Interviewer: The surface in question belongs to a DUF3599 family protein from Bacillota, and takes in an N-terminal helix, several strands and nearby loops.

The target sequence is: MSYENLLTHECDVYHLKSRPVEGGGFGVPTKDRQEEQHYDEDPDISEQNCYFTENTQTISQGEPNAIIIERQLVHFPISADIRINSKIVWEGIEYKSQKPRNIKNHHQEVILVRSESL

The starting minibinder, 69 residues long, is: HILTDAEFDRLFARFMTVVRRELARAGGARRRQLERLETLGIDLYFRFFAQPSLEIDRQMYQALAQAQQ

Folding the sequences together gives this model.
Amino acid sequence: MSYENLLTHECDVYHLKSRPVEGGGFGVPTKDRQEEQHYDEDPDISEQNCYFTENTQTISQGEPNAIIIERQLVHFPISADIRINSKIVWEGIEYKSQKPRNIKNHHQEVILVRSESL
Amino acid sequence: HILTDAEFDRLFARFMTVVRRELARAGGARRRQLERLETLGIDLYFRFFAQPSLEIDRQMYQALAQAQQ
């Protein structure tokens, strides 16, 4: 059975990009130049097939409040362009990806993380 | 013994055939149960290719049995 027809969920993928902070540039040495990271308004990949599994929650002590860290294992096609620190949006919820893990050149597994203050 | 990739693929294909057939007939609580079984089976499929185990094999057989109820 081809596994690709099992990946019936669809998410939007945004890749992390860098841009110069206003005020840096000419006359400033490259090592002192400030950059900021951002995601574009439009996804780099829309309707990326995938499959979200059950999530797990871990409570981390944070200040001033505890933080719930939600982790979801998500299966992607081997060909999907998922990168570390991609923003993944599924059903209106935003996640940050960890580094994709190649599974026997068959598919990819990616842990998606989000946090929520209690 | 742990199933080979080919053996597991055949077991999974049988499971998906059964689940999808039963979903076409089911409503109410049974339909929701079958939908959860489908999700479980798909997760087991990918987990098998990540790290095969006797427990994954057993869960796949149990899921098939539940779909046939």
């Amino acid at each position: 059975m081809s596994y690709e027809n099992l990946l019936t969920h669809e998410c939007d993928v945004y890749h992390l990009k860098s841009r110069p902070v206003e005020g840096g540039g000419f006359g400033v040495p490259t090592k002192d130049r400030q950059e900021e990271q951002h995601y574009d308004e439009d996804p780099d990949i829309s309707e990326q097939n995938c499959y979200f599994t059950e999530n797990t929650q871990t409570i981390s002590q944070g200040e001033p409040n505890a933080i719930i860290i939600e982790r979801q294992l998500v299966h992607f096609p081997i060909s999907a362009d998922i990168r570390i620190n991609s923003k993944i949006v599924w059903e209106g919820i935003e996640y940050k990806s960890q580094k994709p893990r190649n599974i026997k050149n068959h598919h990819q597994e990616v842990i998606l993380v989000r946090s929520e203050s209690l | 013994h742990i199933l080979t990739d080919a053996e597991f693929d055949r077991l999974f294909a049988r499971f998906m055939t059964v689940v999808r057939r039963e979903l076409a007939r089911a409503g109410g609580a049974r339909r929701r149960q079958l939908e959860r079984l489908e999700t479980l089976g798909i997760d087991l499929y990918f987990r098998f290719f990540a790290q095969p185990s006797l427990e994954i094999d057993r869960q796949m057989y149990q899921a098939l049995a539940q779909a046939q109820q």

What does the binder cover?

Designer: The target's helix supplies Tyr3 and Leu6, with Met1 and Leu7 in the adjoining loops. Its strands carry Tyr51, Thr53, Glu54, His75, Ile103, His106, His107 and Glu109, and another loop holds Lys104. All structures and binding effects here are computed, with no experimental test behind them.

Interviewer: The first round is T39R, in the binder's second helix. What happens?

Designer: It is predicted to leave binding about the same. Neither version has a reliable placement on the target, so there are no contacts to compare. The start remains the current lead, the design each new variant builds on.

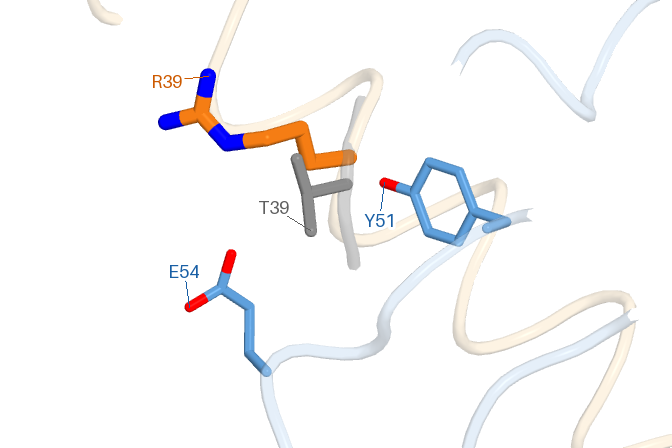
T39R near target Tyr51 and Glu54, with the old side chain gray, the new one orange and target residues blue. The close-ups each come from a single predicted structure, whose polar contacts are dashed; the text goes by what most predictions agree on, which may be fewer bonds.

Interviewer: And T4S/T39R?

Designer: The pair is predicted to be harmless, but no help. Binder Arg39 forms a salt bridge with target Glu54, while Ser4, in a binder loop, makes no lasting contact. The bridge brings no clear advantage, and neither mutation is kept.

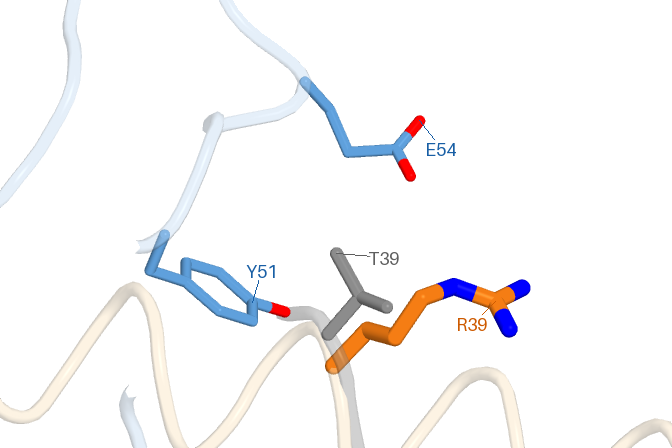
The T39R mutation of T4S/T39R, with target Tyr51 and Glu54.

Interviewer: What about F12Y, in the first helix?

Designer: It is predicted to impair binding and is dropped. Tyrosine adds a polar hydroxyl to the ring, but with neither design dependably docked, the cause is unclear.

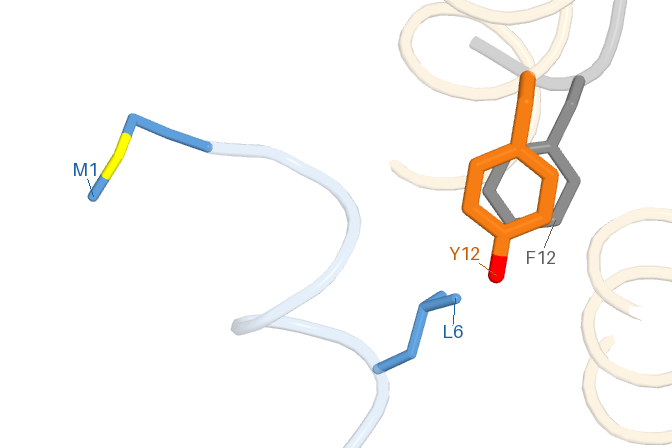
F12Y beside target Met1 and Leu6.

Interviewer: How does A50T fare, in the second helix?

Designer: That variant is less likely to bind, by the model. Threonine is bulkier and suits helices less than alanine, which may matter, though there is no trustworthy complex to check.

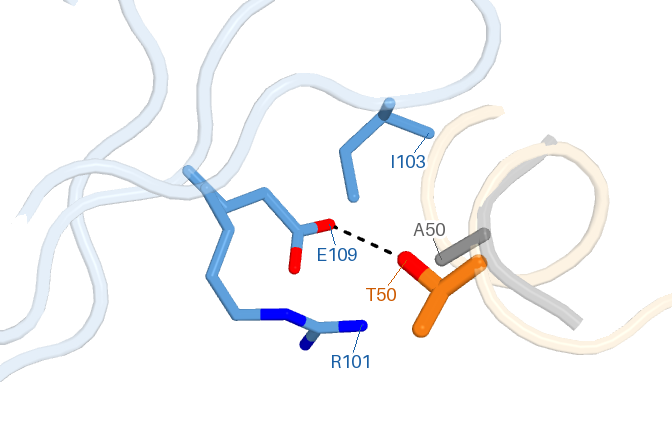
A50T with target Arg101, Ile103 and Glu109.

Interviewer: And Y45L/F46N, on the same helix?

Designer: Together they are predicted to be harmful, so the start stays. Both mutations remove aromatic rings, but the placement remains uncertain and their effects cannot be separated.

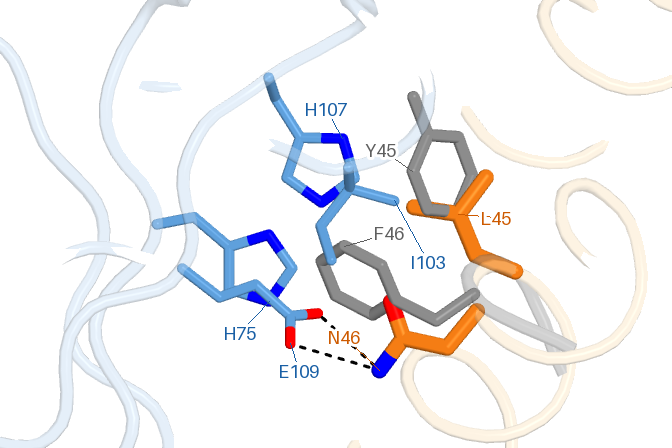
Y45L/F46N, with the old binder laid onto the new pose, near target His75, Ile103, His107 and Glu109.

Interviewer: What does F48H/F49R do?

Designer: It is predicted to improve binding and becomes the current lead. The binder now has a well-defined position. Its Arg49, in the second helix, makes a backbone hydrogen bond to target Lys104, and both rests against and hydrogen-bonds to target His106. Binder His48 has no consistent partner. A long polar side chain at 49 plausibly suits this polar patch, but the mutations arrive together and both are carried forward.

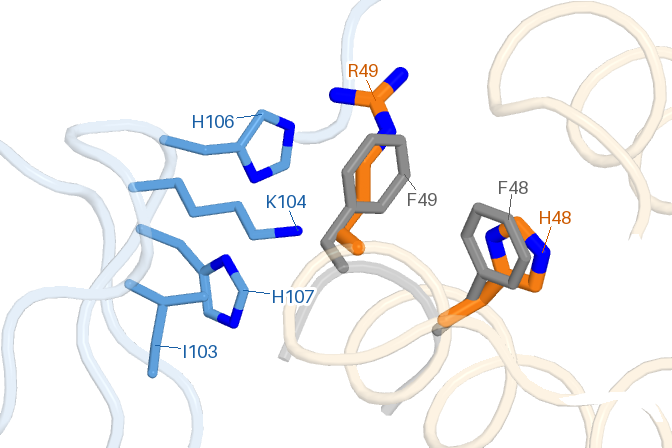
F48H/F49R with target Ile103, Lys104, His106 and His107.

Interviewer: What follows from R49S?

Designer: The design is far less likely to bind, by the model. It no longer docks reliably, perhaps because serine is too short to lie along target His106 as arginine does. The binder keeps Arg49.

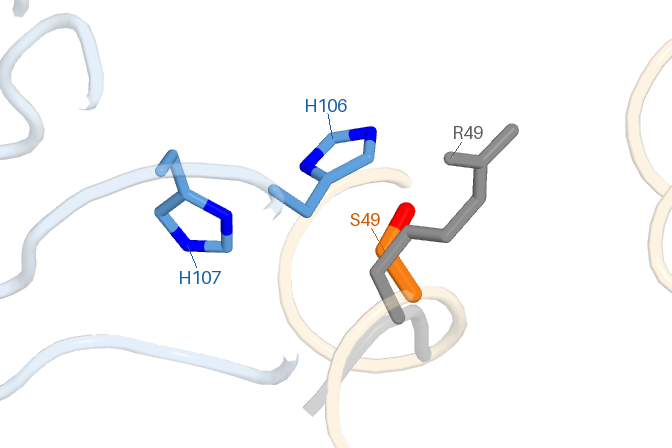
R49S beside target His106 and His107.

Interviewer: And F46V/A50I?

Designer: This is predicted to impair binding severely. In the current lead, Phe46 nestles among target Tyr3, Leu7, His75 and His107, while binder Ala50 touches target Ile103 and makes a backbone hydrogen bond to target Lys104. The variant has no dependable placement. Valine may underfill one site, or isoleucine may crowd the other.

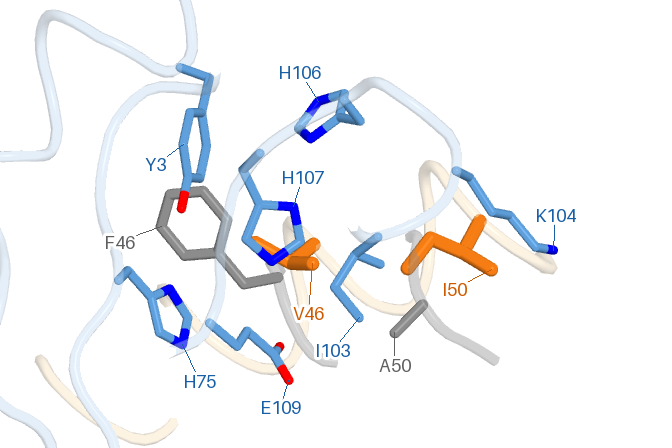
F46V/A50I amid target Tyr3, His75, Ile103, Lys104 and His107.

Interviewer: How about V19L, in the first helix?

Designer: It is predicted to be helpful and joins the current lead. Neither side chain keeps contact with the target, so the interface doesn't explain it. Leucine favors helices more than valine and might steady the binder's own fold.

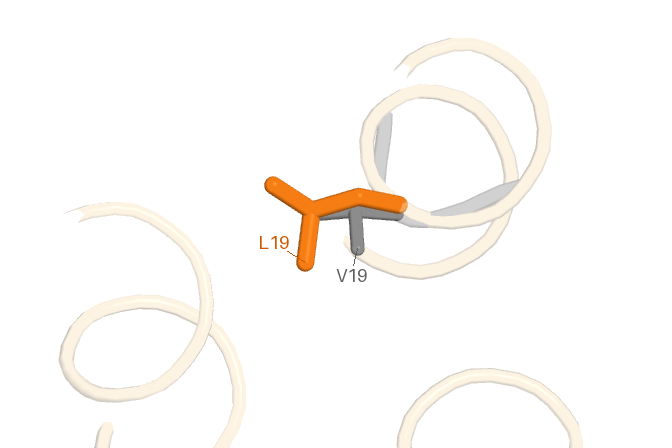
V19L, with no target residue close enough to be drawn.

Interviewer: What comes of D43E, in the second helix?

Designer: The variant is about as likely to bind, by the model, and isn't kept. Binder Asp43 touches target Thr53 and hydrogen-bonds to target His75, and glutamate retains only the Thr53 contact. Elsewhere, binder Asp5 gains a salt bridge to target Lys104, binder Tyr45 a hydrogen bond to target His106, and binder Arg49 contact with target His107. The gains and the loss may offset each other.

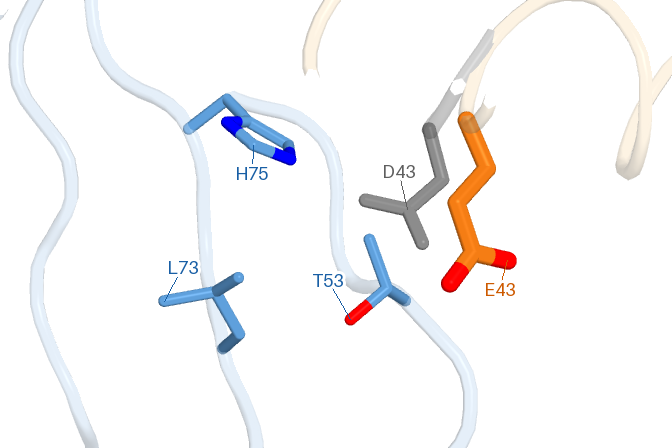
D43E with target Thr53, Leu73 and His75.

Interviewer: And R49Y?

Designer: It is predicted to be harmful, so arginine stays. In this background both residues make the backbone hydrogen bond to target Lys104 and lean on target His106, which leaves the difference unexplained. Arginine's charge or flexibility may count.

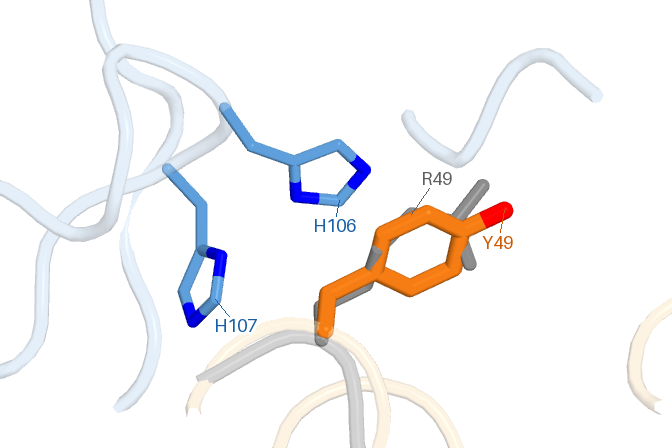
R49Y next to target His106 and His107.

Interviewer: What is the effect of Y45R?

Designer: By the model, it makes the design much less likely to bind. Binder Tyr45 lies against target Tyr3, Leu6 and His106, and with arginine the docking becomes uncertain. That partly hydrophobic patch probably suits a broad ring better than a charged chain.

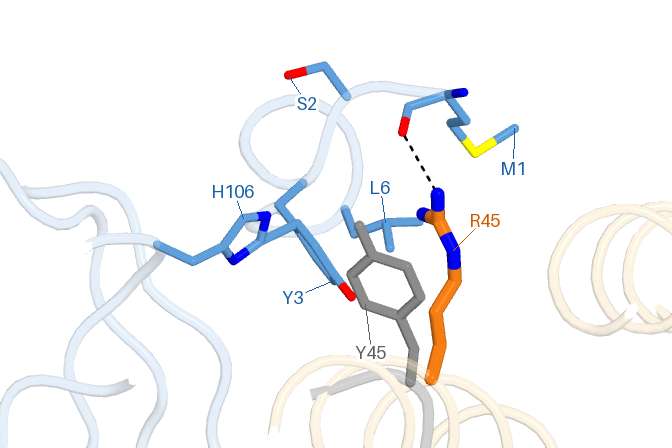
Y45R among target Met1, Ser2, Tyr3, Leu6 and His106.

Interviewer: What about D43K?

Designer: It is predicted to improve binding greatly and enters the current lead. Binder Lys43 gives up the hydrogen bond to target His75, keeps contact with target Thr53 and reaches target Glu54, which also gains a salt bridge from binder Arg47. The binder's Asp5 bridge and Tyr45 hydrogen bond appear too, but they came with D43E for no net benefit. Charge is therefore the likelier reason: aspartate and glutamate would both repel Glu54, whereas lysine complements it.

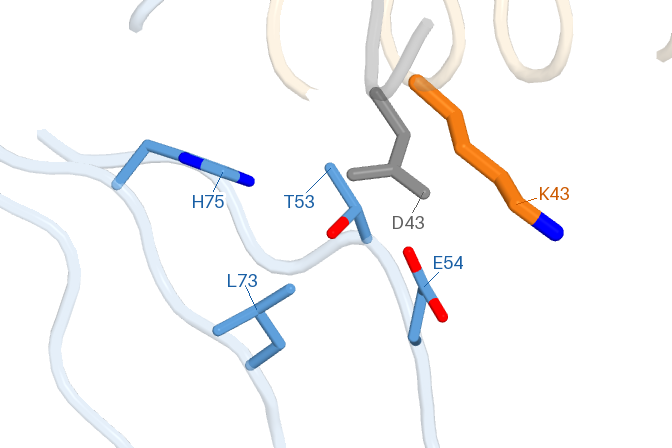
D43K with target Thr53, Glu54, Leu73 and His75.

Interviewer: How does F46T do?

Designer: It is predicted to be very harmful. The binder loses its defined position, and small, polar threonine presumably cannot replace the ring among target Tyr3, Leu7, His75 and His107. This round isolates binder Phe46, previously changed only in pairs.

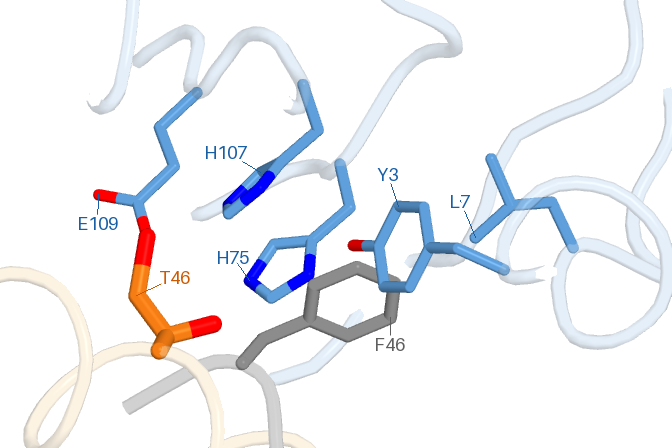
F46T with target Tyr3, Leu7, His75, His107 and Glu109.

Interviewer: And T39R on the current lead?

Designer: Here it makes the design more likely to bind, by the model, and is carried forward. Threonine and arginine both merely graze target Tyr51, so the contacts offer no reason. Extra positive charge near target Glu54 might help, but the same mutation is neutral in the starting design, so its value seems to depend on the background.

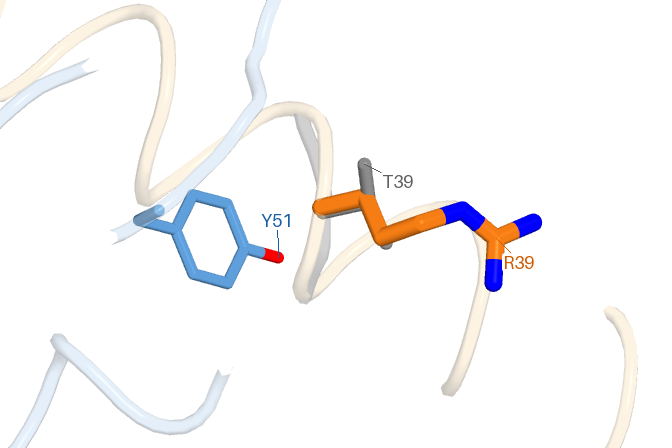
T39R near target Tyr51.

Interviewer: What happens with I42F, a helical turn along?

Designer: It is predicted to impair binding sharply. Binder Ile42 fits against target Leu6 and Tyr51, and the phenylalanine variant cannot be placed with confidence. The ring may be too large for that space.

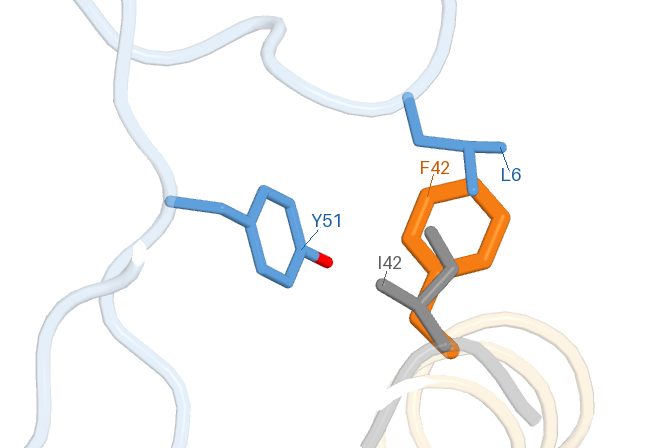
I42F with target Leu6 and Tyr51.

Interviewer: And Y45F/R49D?

Designer: The pair is predicted to be highly harmful and leaves no reliable complex. Y45F removes the hydroxyl that can hydrogen-bond to target His106. R49D shortens the side chain and reverses the charge of a residue that engages target Lys104, His106 and His107. Either or both could be responsible.

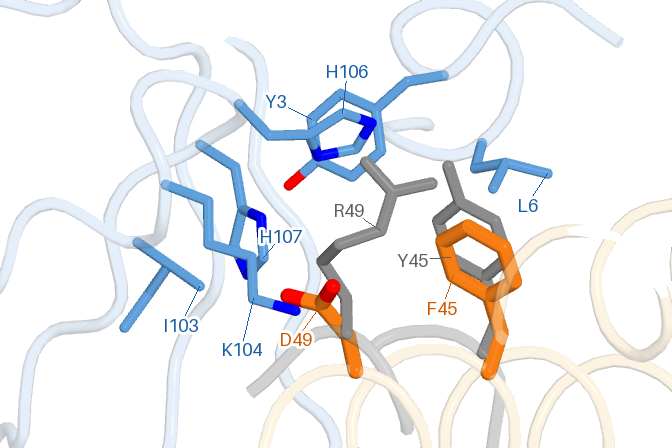
Y45F/R49D with target Tyr3, Leu6, Ile103, Lys104, His106 and His107.

Interviewer: Which design ranks best overall?

Designer: The one carrying V19L/T39R/D43K/F48H/F49R. It is far more likely to bind than the start, by the model, and its interface is confidently predicted.

Its sequence is: HILTDAEFDRLFARFMTVLRRELARAGGARRRQLERLERLGIKLYFRHRAQPSLEIDRQMYQALAQAQQ

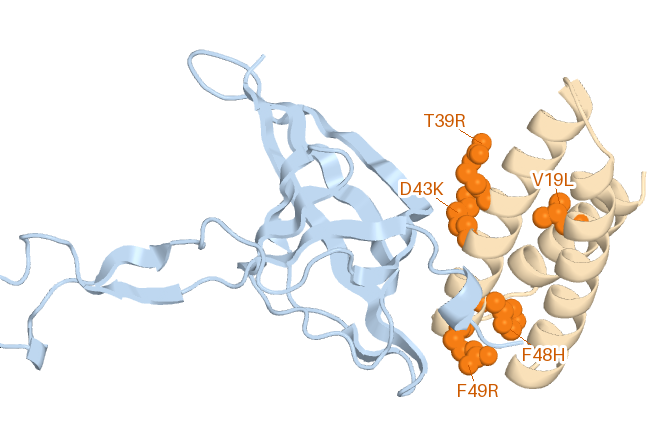
The whole final complex, with the target pale blue, the binder pale orange and side chains that differ from the start as orange spheres.

Interviewer: What does this target want from a binder?

Designer: The predictions favor a helix with a closely fitted hydrophobic center: isoleucine at 42 against target Leu6 and Tyr51, tyrosine at 45 against target Tyr3, Leu6 and His106, and phenylalanine at 46 among target Tyr3, Leu7, His75 and His107. A small alanine at 50 meets target Ile103. From the binder's first helix, Phe12 and Met16 cover target Met1, and Asp5 pairs with target Lys104.

Around that center they favor long, positive side chains, with binder Lys43 and Arg47 toward target Glu54 and binder Arg49 along target His106 and His107. The binder's Leu19 and Arg39 are favored for less certain reasons. The predictions argue against an acid at 43, serine or tyrosine at 49, added bulk at 12, 42 or 50, and giving up the rings at 45 and 46.